Reading an antibody's fit to a cupin-domain surface, one substitution at a time

How does an antibody hold a surface that is studded with histidines and lysines but also has prolines and small, shallow residues? The positive groups call for acids and hydrogen-bonding partners, while the prolines and alanines offer only modest greasy footholds. A binder here has to serve both. The target is a cupin domain-containing protein from Bacteria, and the binder is an antibody Fv, with a heavy and a light variable domain.

Target sequence: MDKNAHSLIARPLAQASHLIGLCAPSQVRVLGPHEKLDPASDWIIGIKPFSDGASLHDGHWERHPVGDEVLCLLDGEVRVLLRPQRRGEEAPVLELSAGQMLVVPRGCWHRLEAVQPGRLMFITPARGSEHEKVQP

Starting design: VH: DVKLVESGGGLVKPGGSLKLSCAASGFTFSLYPMSWVRQTPEKRLEWVAIISPDGIETYYSDSVKGRFTISRDNAKNTLYLQMSSLKSEDTAMYYCTRDSPFSHYYNVMEYWGQGTSVTVSS VL: DIQMTQSPASLSASVGETVTITCRASGNVDKNLAWYQQKQGKSPQLLVYNAKLLEDGVPSRFSGSGSGTQYSLKINSLQPEDFGSYYCQHSYDVPYTFGGGTKLEIK

In silico complex, binder last:
């Protein structure tokens, strides 16, 4: 068993300081701040506490070309914006309330806006994420 | 506006100790990792240490490991650097930085303070 | 540890010129590369993160590019306020390391 076996047994994790990596075959790793690009993990689980848009990374479009993402709002309220596939189409805007989950399909550009402070859990492919700045 | 103000620098002899402070305002301090970065008289930038938002995880450059301790007090919105066994090579301007959250894909030092000067000489 | 080799160490240019500064990493940093500007007497300020994304308030004449081990900062149509020092920095893994810096001086 690797270095994470003892940490899984005994220790609650700080939400803003750690991530969880899901590894084949059915193993879990606790990831510190410098380990988010962990090659052994296929998926990353984290909880993102937020008080405002900056803490929710709201100035950026994100997409995950290699897999789907699950977003689960634990408390607060967020708005999820999806970028239209075709020029001139309106972007869907989804409201995500506490206790709700959303699947963001692979390759779909999305961004988040903070409506009420809270905590967002994400289950995201570990690699290949892409980012763009929201244009003025 | 994000504001970071360092203090506690000064002149100290080799082997001495100093404690630096960084007062933070304009953001929710407890959500962000924080770093110390120093700039030598030769203008080289050197990352010194980083601390997780809750203060539990710390990482140091090899040049200061075992001699410096990074800490934070989230109730006071203050970052600290306790420096011991100081050497002439530690002479630098010390900056505190607010770093991007670890849950972001990338790590950067988003905001920098104005710095506090440390001089280690006989 | 990953080392950053930044070039040139100094550069003289005139207002209106275009300049490019490069950084080479000793190992793949997977676009975990930032650029900082430091004007005389001031602290560094973030310009570019994730290799190519501009920090808010940074003029569009700045652009970052690169992947893997090779990265560049390009400054189009230099303005008087662009003179100063520039540093690249990787954040792929600890220890984070900076390039040696480029001092950009008016000709």
């Amino acid at each position: 068993m690797d270095k994470n076996a003892h940490s899984l047994i005994a220790r609650p994790l700080a939400q803003a300081s750690h991530l969880i990596g899901l590894c084949a075959p059915s193993q879990v790793r606790v990831l510190g701040p410098h380990e988010k690009l962990d090659p052994a993990s296929d998926w990353i689980i984290g909880i993102k506490p937020f008080s405002d848009g900056a803490s929710l990374h709201d100035g950026h479009w994100e997409r995950h070309p290699v897999g789907d993402e699950v977003l689960c709002l634990l408390d607060g309220e967020v708005r999820v914006l999806l970028r239209p596939q075709r020029r001139g189409e309106e972007a869907p805007v989804l409201e995500l309330s506490a206790g709700q989950m959303l699947v963001v399909p692979r390759g779909c550009w999305h961004r988040l806006e903070a409506v009420q402070p809270g905590r967002l859990m994400f289950i995201t492919p570990a690699r290949g994420s892409e980012h763009e700045k929201v244009q003025p | 506006d994000v504001k970071l103000v360092e203090s506690g620098g000064g002149l100290v002899k080799p082997g001495g100790s100093l404690k630096l402070s960084c007062a933070a305002s304009g953001f929710t301090f407890s959500l962000y990792p924080m770093s110390w970065v120093r700039q030598t008289p030769e203008k080289r930038l050197e990352w010194v240490a980083i601390i997780s938002p809750d203060g539990i995880e710390t990482y140091y450059s090899d040049s200061v490991k075992g001699r410096f301790t990074i800490s934070r007090d989230n109730a006071k919105n203050t970052l600290y650097l306790q420096m011991s066994s100081l050497k002439s090579e530690d002479t630098a301007m010390y900056y505190c930085t607010r770093d991007s959250p670890f849950s972001h894909y990338y790590n950067v030092m988003e905001y920098w303070g104005q710095g506090t000067s440390v001089t280690v000489s006989s | 540890d990953i080392q950053m080799t930044q070039s040139p160490a100094s550069l003289s240019a005139s207002v209106g010129e275009t300049v490019t500064i490069t950084c080479r990493a000793s190992g793949n940093v997977d676009k975990n590369l930032a650029w900082y500007q430091q004007k005389q007497g001031k602290s560094p300020q973030l310009l570019v993160y994730n290799a190519k994304l501009l920090e808010d308030g940074v003029p569009s004449r700045f652009s970052g590019s690169g992947s893997g081990t090779q990265y560049s900062l390009k400054i189009n149509s230099l303005q008087p306020e662009d003179f100063g020092s520039y540093y690249c920095q990787h954040s792929y893994d600890v220890p984070y390391t900076f390039g040696g810096g480029t001092k950009l001086e008016i000709k």

H: marks the antibody's heavy chain and L: its light chain; residues without a prefix belong to the target. Numbering simply runs along each chain, so it may differ from standard antibody schemes. No laboratory measurement supports anything below: the structures and the binding outcomes are all computed.

At the start, H:L31 lies against P49, F50 and S51, H:Y59 covers P33 and H34, and L:D56 forms a salt bridge with K133. Each round tests one or more substitutions on the baseline, meaning the best design so far.

1. Please excuse the basic question, but what do H:P33D, H:D99L and H:F102V, made together, do to affinity for the target? They are predicted to raise it, and all three join the baseline. In CDR-H1, H:P33 has no lasting contact, whereas H:D33 hydrogen-bonds to H34 and rests against it. In CDR-H3, H:L99 replaces an idle aspartate and just grazes H34, while H:V102 trades the phenylalanine's contacts with S17 and P33 for one with H57. An acid beside a histidine is a plausible source of help, but the whole pose shifts and the three changes cannot be separated.

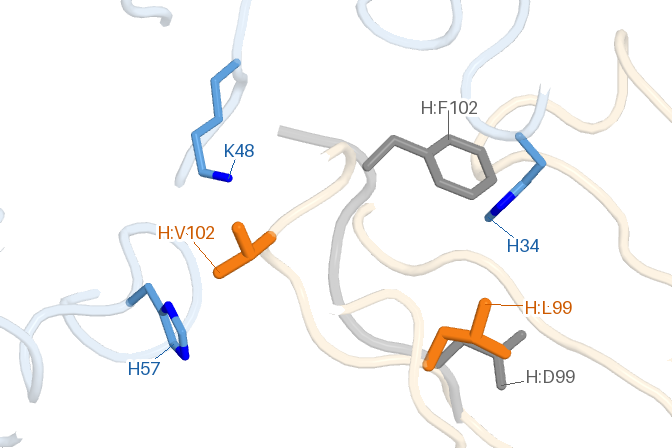
H:F102V and H:D99L near H34, K48 and H57, with the old side chains in gray, the new ones in orange, the target's residues in blue, and the old binder laid onto the new pose. Dashes in these pictures mark polar contacts in a single prediction; the text follows the consensus of the predictions, so the two can differ.

2. Estimate whether H:P101T, H:N107H and L:Y96L together improve, impair or maintain binding. The prediction is that they impair it, so the baseline stands. In CDR-H3, H:P101 gives a backbone hydrogen bond to K48 and touches S55 and H57; H:T101 hydrogen-bonds to H57 instead. H:H107 stays against H34, as the asparagine did. In CDR-L3, L:Y96 both hydrogen-bonds to H34 and lies against it, and L:L96 does neither. Leucine cannot form that side-chain hydrogen bond, which may be part of the cost, though the trio is tested only as a set.

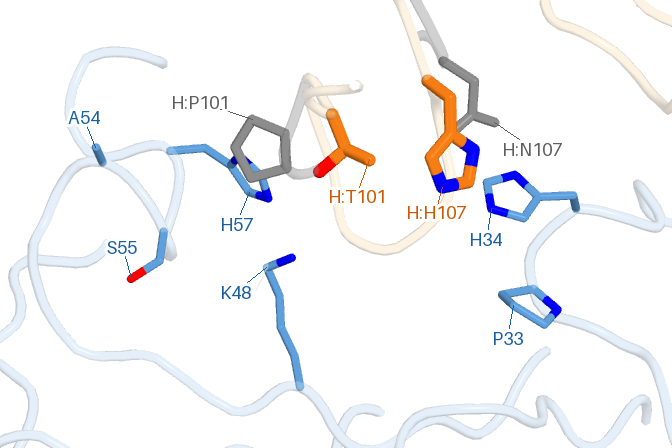
H:P101T and H:N107H, drawn with P33, H34, K48, A54, S55 and H57.

3. Is binding to the target diminished in the variant with H:T28R, H:L31I and L:Y49E? No, it is predicted to be undiminished, though no better either, and the baseline is kept. In CDR-H1, H:R28 leans on S51 where the threonine hydrogen-bonded to it, and H:I31 keeps P49 and F50 but lets go of S51. In the light-chain framework, L:E49 keeps the hydrogen bond to H60 and loses the tyrosine's packing. The new residues probably preserve enough of the old contacts, since isoleucine is as greasy as leucine.

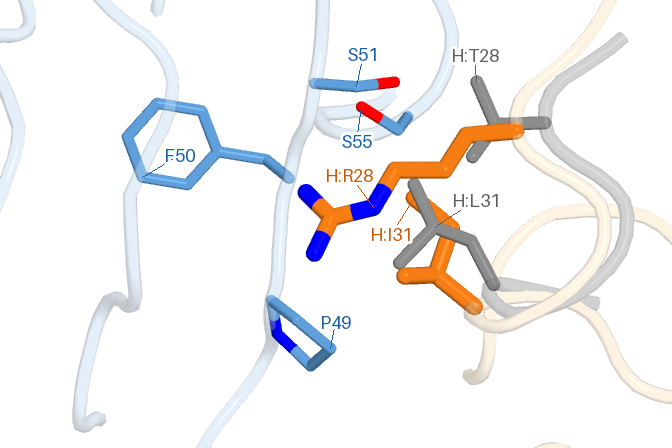
H:L31I and H:T28R beside P49, F50, S51 and S55.

4. Is L:D93L likely to make the binder stickier toward the target? No, the computed binding is about unchanged, and the baseline keeps its aspartate. In CDR-L3, the side chain of L:D93 hydrogen-bonds to the backbone of K36 and sits against that residue. L:L93 gives this up and nestles against E35 and L37. A greasy contact with L37 may roughly pay for the lost polar one. Elsewhere, H:Y106 drops its hydrogen bond to H131.

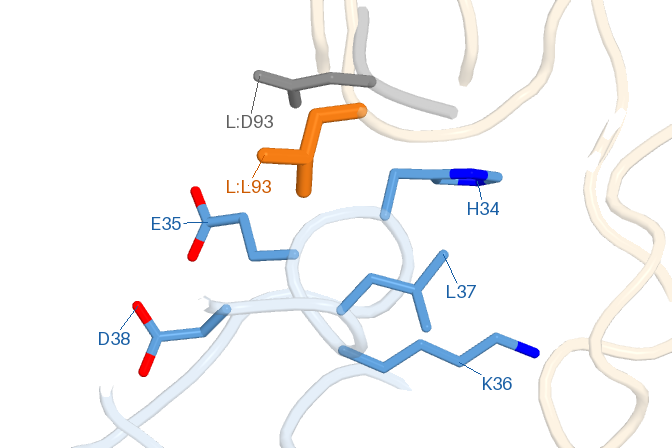
L:D93L with H34, E35, K36, L37 and D38 of the target.

5. Do H:Y59L, H:V102Q and H:H104L impair binding of this binder to the target? Yes, binding is predicted to be impaired, and none of them is kept. In CDR-H2, H:Y59 spans P33 and H34, while H:L59 reaches only H34. In CDR-H3, H:Q102 swaps contact with H57 for a backbone hydrogen bond to K48, and H:L104 keeps I44, leaves L37 and gains F122 and T124. Losing the tyrosine's broad aromatic ring over P33 may hurt, but the combination hides which change matters.

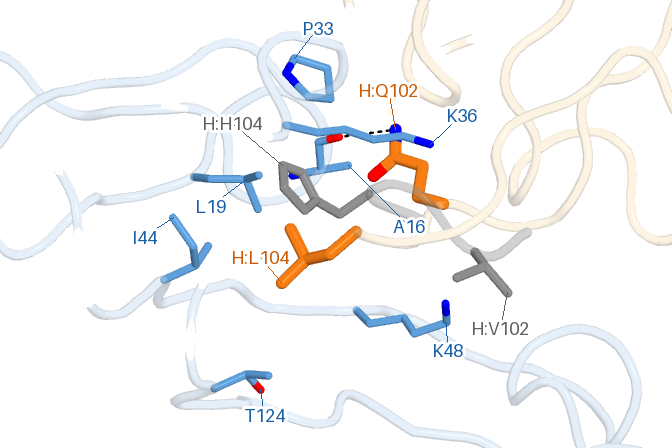
H:H104L and H:V102Q among A16, L19, P33, K36, I44, K48 and T124.

6. What do H:Y59T, L:V94T and L:Y96F do to affinity for the target when made together? They are predicted to reduce it, and the baseline stays as it was. H:T59 only brushes H34, where tyrosine covered both P33 and H34. L:T94 makes light contact with M1 and H34, little more than the valine managed. L:F96 keeps a ring but loses the hydrogen bond to H34 and most of the contact. All three sit around H34, so a weaker hold on that histidine is a fair suspicion, although the pose also shifts.

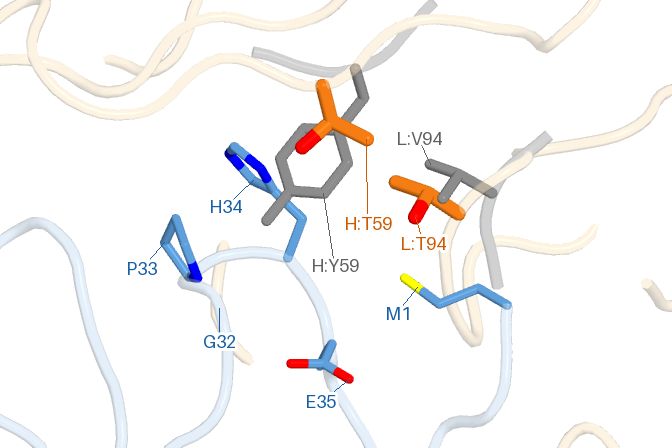
H:Y59T and L:V94T around M1, G32, P33, H34 and E35.

7. Estimate whether H:L99H improves, impairs or maintains binding. It likely impairs it, according to the prediction, so H:L99 stays. This CDR-H3 leucine merely grazes H34, and the histidine has no lasting contact at all. The losses spread further: the H:P101 backbone hydrogen bond to K48 goes, as do the contacts of H:V102 with H57 and H:H104 with I44. Perhaps the loop prefers a greasy residue here to a polar one, but the direct contacts alone are too slight to settle it.

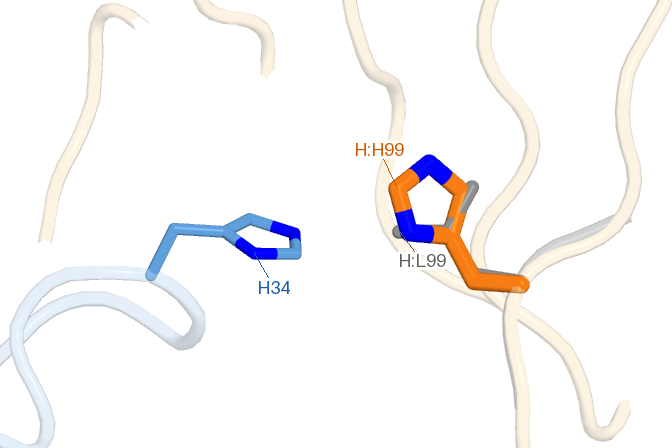
H:L99H and the target's H34.

8. Is binding to the target diminished in the H:S103D variant? No, the model has it undiminished, but not improved, so the serine remains. In CDR-H3, H:S103 only skims P33. H:D103 forms a salt bridge with K48 and a hydrogen bond to H57, as suits an acid among basic residues. Yet H:P101 loses its backbone hydrogen bond to K48 and H:V102 leaves H57, which may cancel the gain.

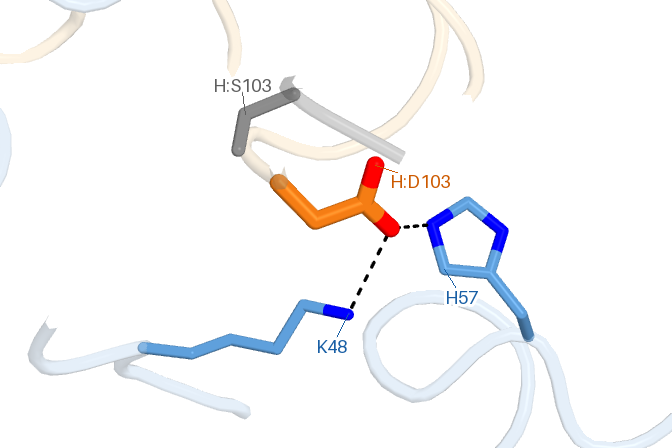
H:S103D beside K48 and H57.

9. Is H:P101R likely to make the binder stickier toward the target? No, its predicted binding is much the same, and the proline is retained. H:P101 offers K48 a backbone hydrogen bond and sits against S55 and H57; H:R101 only brushes H57. H:Y106 also loses its hydrogen bond to H131, while H:H104 finds T124. On paper the interface looks thinner, and the contacts do not explain why the outcome holds steady.

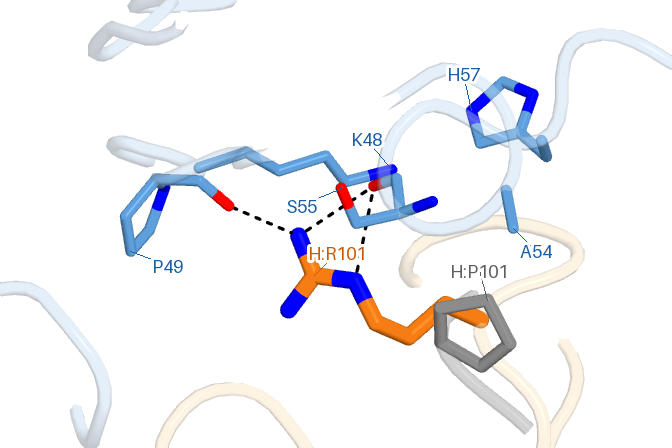
H:P101R with K48, P49, A54, S55 and H57.

10. Do H:Y59S, L:Y49D and L:L54F impair binding of this binder to the target? Yes, the prediction is impaired binding, and the baseline is unchanged. H:S59 just touches H34, L:D49 loses the tyrosine's hydrogen bond and packing at H60, and in CDR-L2 L:F54 gives up a backbone hydrogen bond to K133 for a glancing contact. A new salt bridge from L:E55 to K133 evidently does not rescue the set. Serine is probably too small to replace tyrosine's coverage, though its share of the loss is unknown.

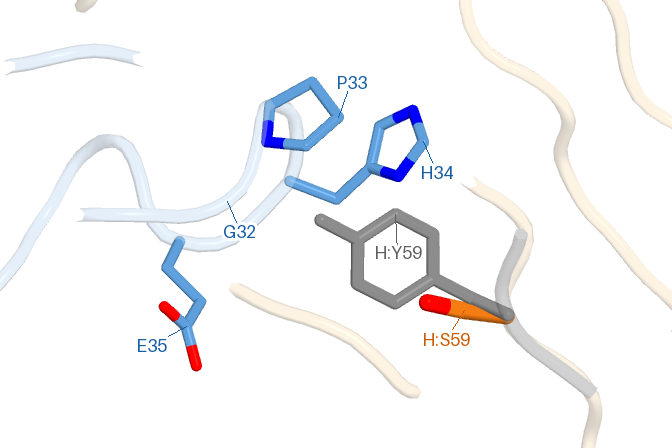
H:Y59S near G32, P33, H34 and E35.

11. What do H:Y59H, H:N107L and L:Y92W together do to affinity for the target? By prediction they leave it about alone, and the baseline carries on without them. H:H59 rests against H34 and E35 rather than P33 and H34. H:L107 has only light contact with H34 and K36, and L:W92 adds L37 to the tyrosine's contact with K36. Histidine's aromatic ring may partly stand in for tyrosine's. The pose shifts too, bringing H:Y32 against S55.

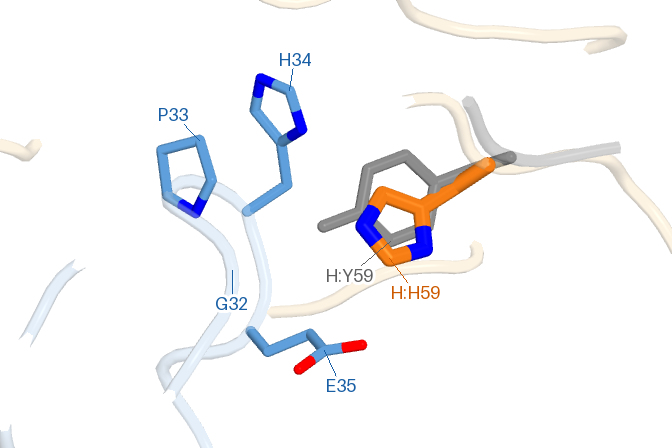
H:Y59H with G32, P33, H34 and E35.

12. Estimate whether H:Y106K improves, impairs or maintains binding. It likely maintains it, in the computed ranking, and the tyrosine stays in the baseline. In CDR-H3, H:Y106 touches H57 and H131 and hydrogen-bonds to H131; H:K106 has no lasting contact. Meanwhile H:Y32 hydrogen-bonds to D52 and to the backbone of S55. Those new contacts may compensate for the old ones.

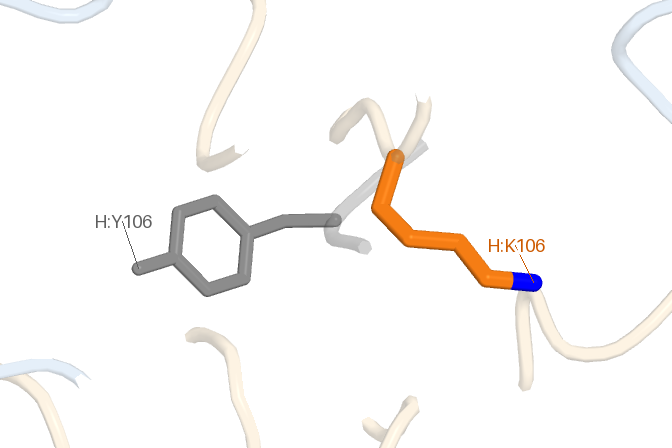
H:Y106K with the old binder laid onto the new pose; no target residue is close enough to be drawn.

13. Is binding to the target diminished in the variant with H:Y59W, H:Y105I and L:L53F? Yes, it is predicted to be diminished, and the baseline holds. H:W59 still covers P33 and H34, and L:F53 widens its contact from K133 to H131, E132 and K133. In CDR-H3, however, H:I105 keeps H131 but loses both the hydrogen bond to S129 and the contact with it. Isoleucine's lack of a hydrogen-bonding group is one possible reason, unproven while the three travel together.

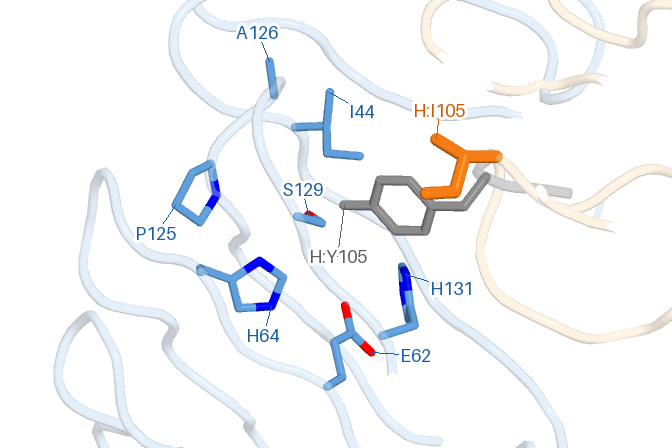
H:Y105I among I44, E62, H64, P125, A126, S129 and H131.

14. Is H:Y106N likely to make the binder stickier toward the target? No, the expected binding is about the same, and H:Y106 remains. Asparagine gives up H57 and H131 and only skims K36. As with the lysine, H:Y32 gains hydrogen bonds to D52 and the backbone of S55. This site seems to tolerate polar replacements, perhaps because other contacts take up the slack.

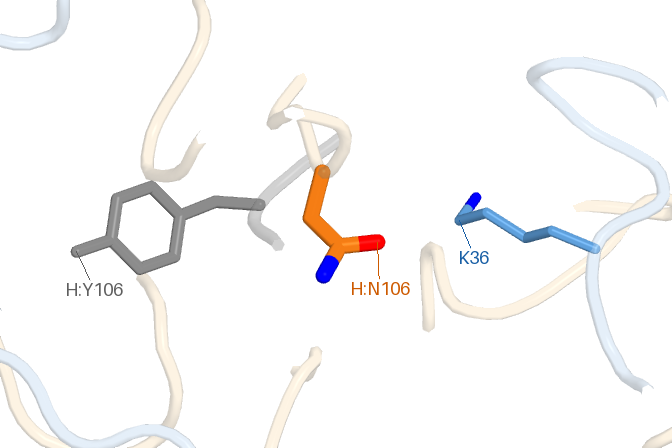
H:Y106N and K36, with the old binder laid onto the new pose.

15. Do H:E57A, H:H104I and L:D93G impair binding of this binder to the target? No, they are predicted to improve it, and all three enter the baseline. In CDR-H2, H:E57 hydrogen-bonds to H18 and touches P33; H:A57 sits against S17 instead. H:I104 leaves L37 and I44 and just reaches T124, and L:G93 drops the hydrogen bond to the backbone of K36. Elsewhere, L:N50 gains a hydrogen bond to H131, and L:V94 a backbone-to-backbone one with H34. These may help, but the substituted residues themselves lose contacts, so the cause stays open.

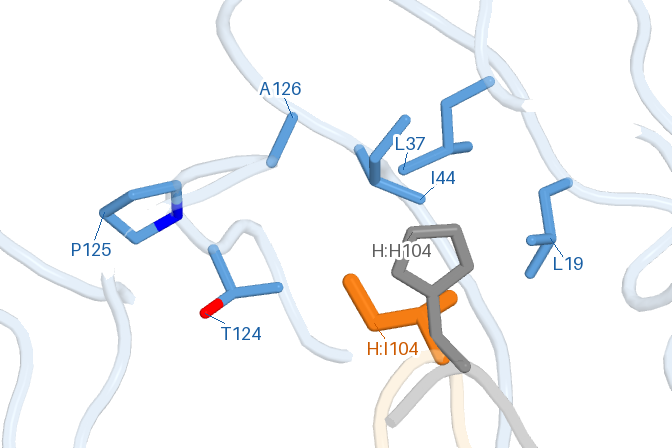
H:H104I with L19, L37, I44, T124, P125 and A126.

16. What does H:P53L do to affinity for the target? It is predicted to raise it, and the leucine joins the baseline. In CDR-H2, H:P53 meets only A16, whereas H:L53 meets A16 and P49. Its neighbor H:D54 also comes against A16, though H:S52 loses a hydrogen bond to S17. A longer, flexible greasy side chain likely suits this shallow, nonpolar spot. Because the substitution is made alone, the predicted gain belongs to it.

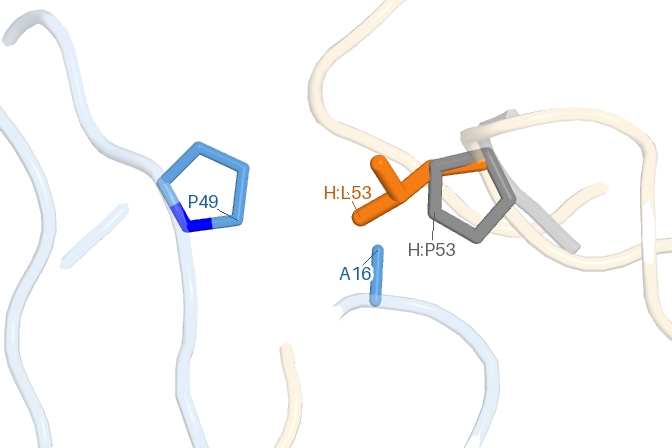
H:P53L beside A16 and P49.

17. Estimate whether H:I50Y improves, impairs or maintains binding. It likely impairs it, by the model's reckoning, and isoleucine stays. In CDR-H2, H:I50 lies against H34, while H:Y50 moves to P33. H:D33 then loses its hydrogen bond and its contact with H34, and the L:V94 backbone bond there goes too. L:Y92 gains a hydrogen bond to the backbone of L37, apparently not enough. The larger tyrosine may crowd out its neighbors.

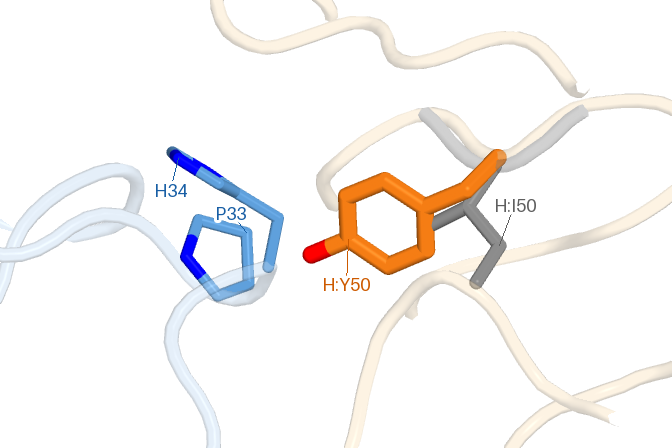
H:I50Y with P33 and H34.

The best design is therefore the baseline that includes H:P53L. It differs from the start by H:P33D, H:P53L, H:E57A, H:D99L, H:F102V, H:H104I and L:D93G, and is predicted to bind far better than the start.

Final design: VH: DVKLVESGGGLVKPGGSLKLSCAASGFTFSLYDMSWVRQTPEKRLEWVAIISLDGIATYYSDSVKGRFTISRDNAKNTLYLQMSSLKSEDTAMYYCTRLSPVSIYYNVMEYWGQGTSVTVSS VL: DIQMTQSPASLSASVGETVTITCRASGNVDKNLAWYQQKQGKSPQLLVYNAKLLEDGVPSRFSGSGSGTQYSLKINSLQPEDFGSYYCQHSYGVPYTFGGGTKLEIK

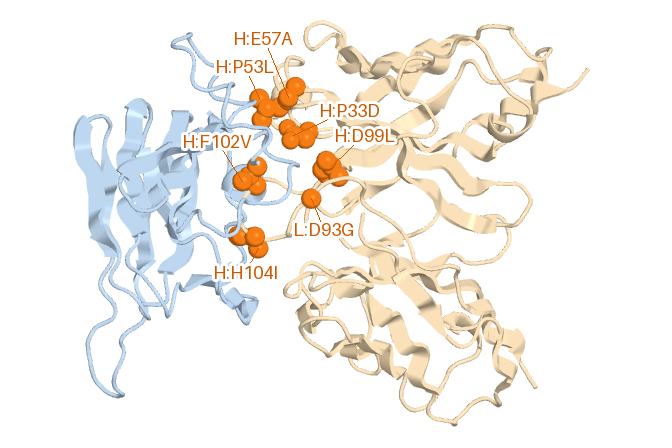
The whole final complex, with the target in pale blue, the binder in pale orange, and the side chains that differ from the start as orange spheres.

What does this target want from a binder? Above all, the predictions favor a close hold on H34. In the final model H:D33, H:I50, H:Y59, H:N107, L:V94 and L:Y96 all meet it. Position H:33 suits an acid, though its benefit was never isolated, and H:50 favors compact isoleucine over tyrosine. At H:59, tyrosine is the safest choice: leucine, threonine, serine and tryptophan all appear in weaker combinations, and histidine in a neutral one. L:Y96 deserves similar caution, since leucine and phenylalanine both appear in losing sets.

Around A16 and P49, a greasy side chain that can reach both is favored, and leucine at H:53 is the clearest single gain. At H:99, leucine is preferred to histidine. Near K133, the acid L:D56 keeps its salt bridge in the final model, a sensible match of charges that was never tested by substitution.

Other positions are more forgiving. H:106 accepts lysine or asparagine, H:103 accepts aspartate, H:101 accepts arginine, and L:93 accepts leucine, each with little predicted change. The salt bridge gained at H:103 is a useful warning: a new contact helps only if it does not cost others. What the predictions advise against is crowding H:50, giving up aromatic cover at H:59, and counting contacts as though each were worth the same.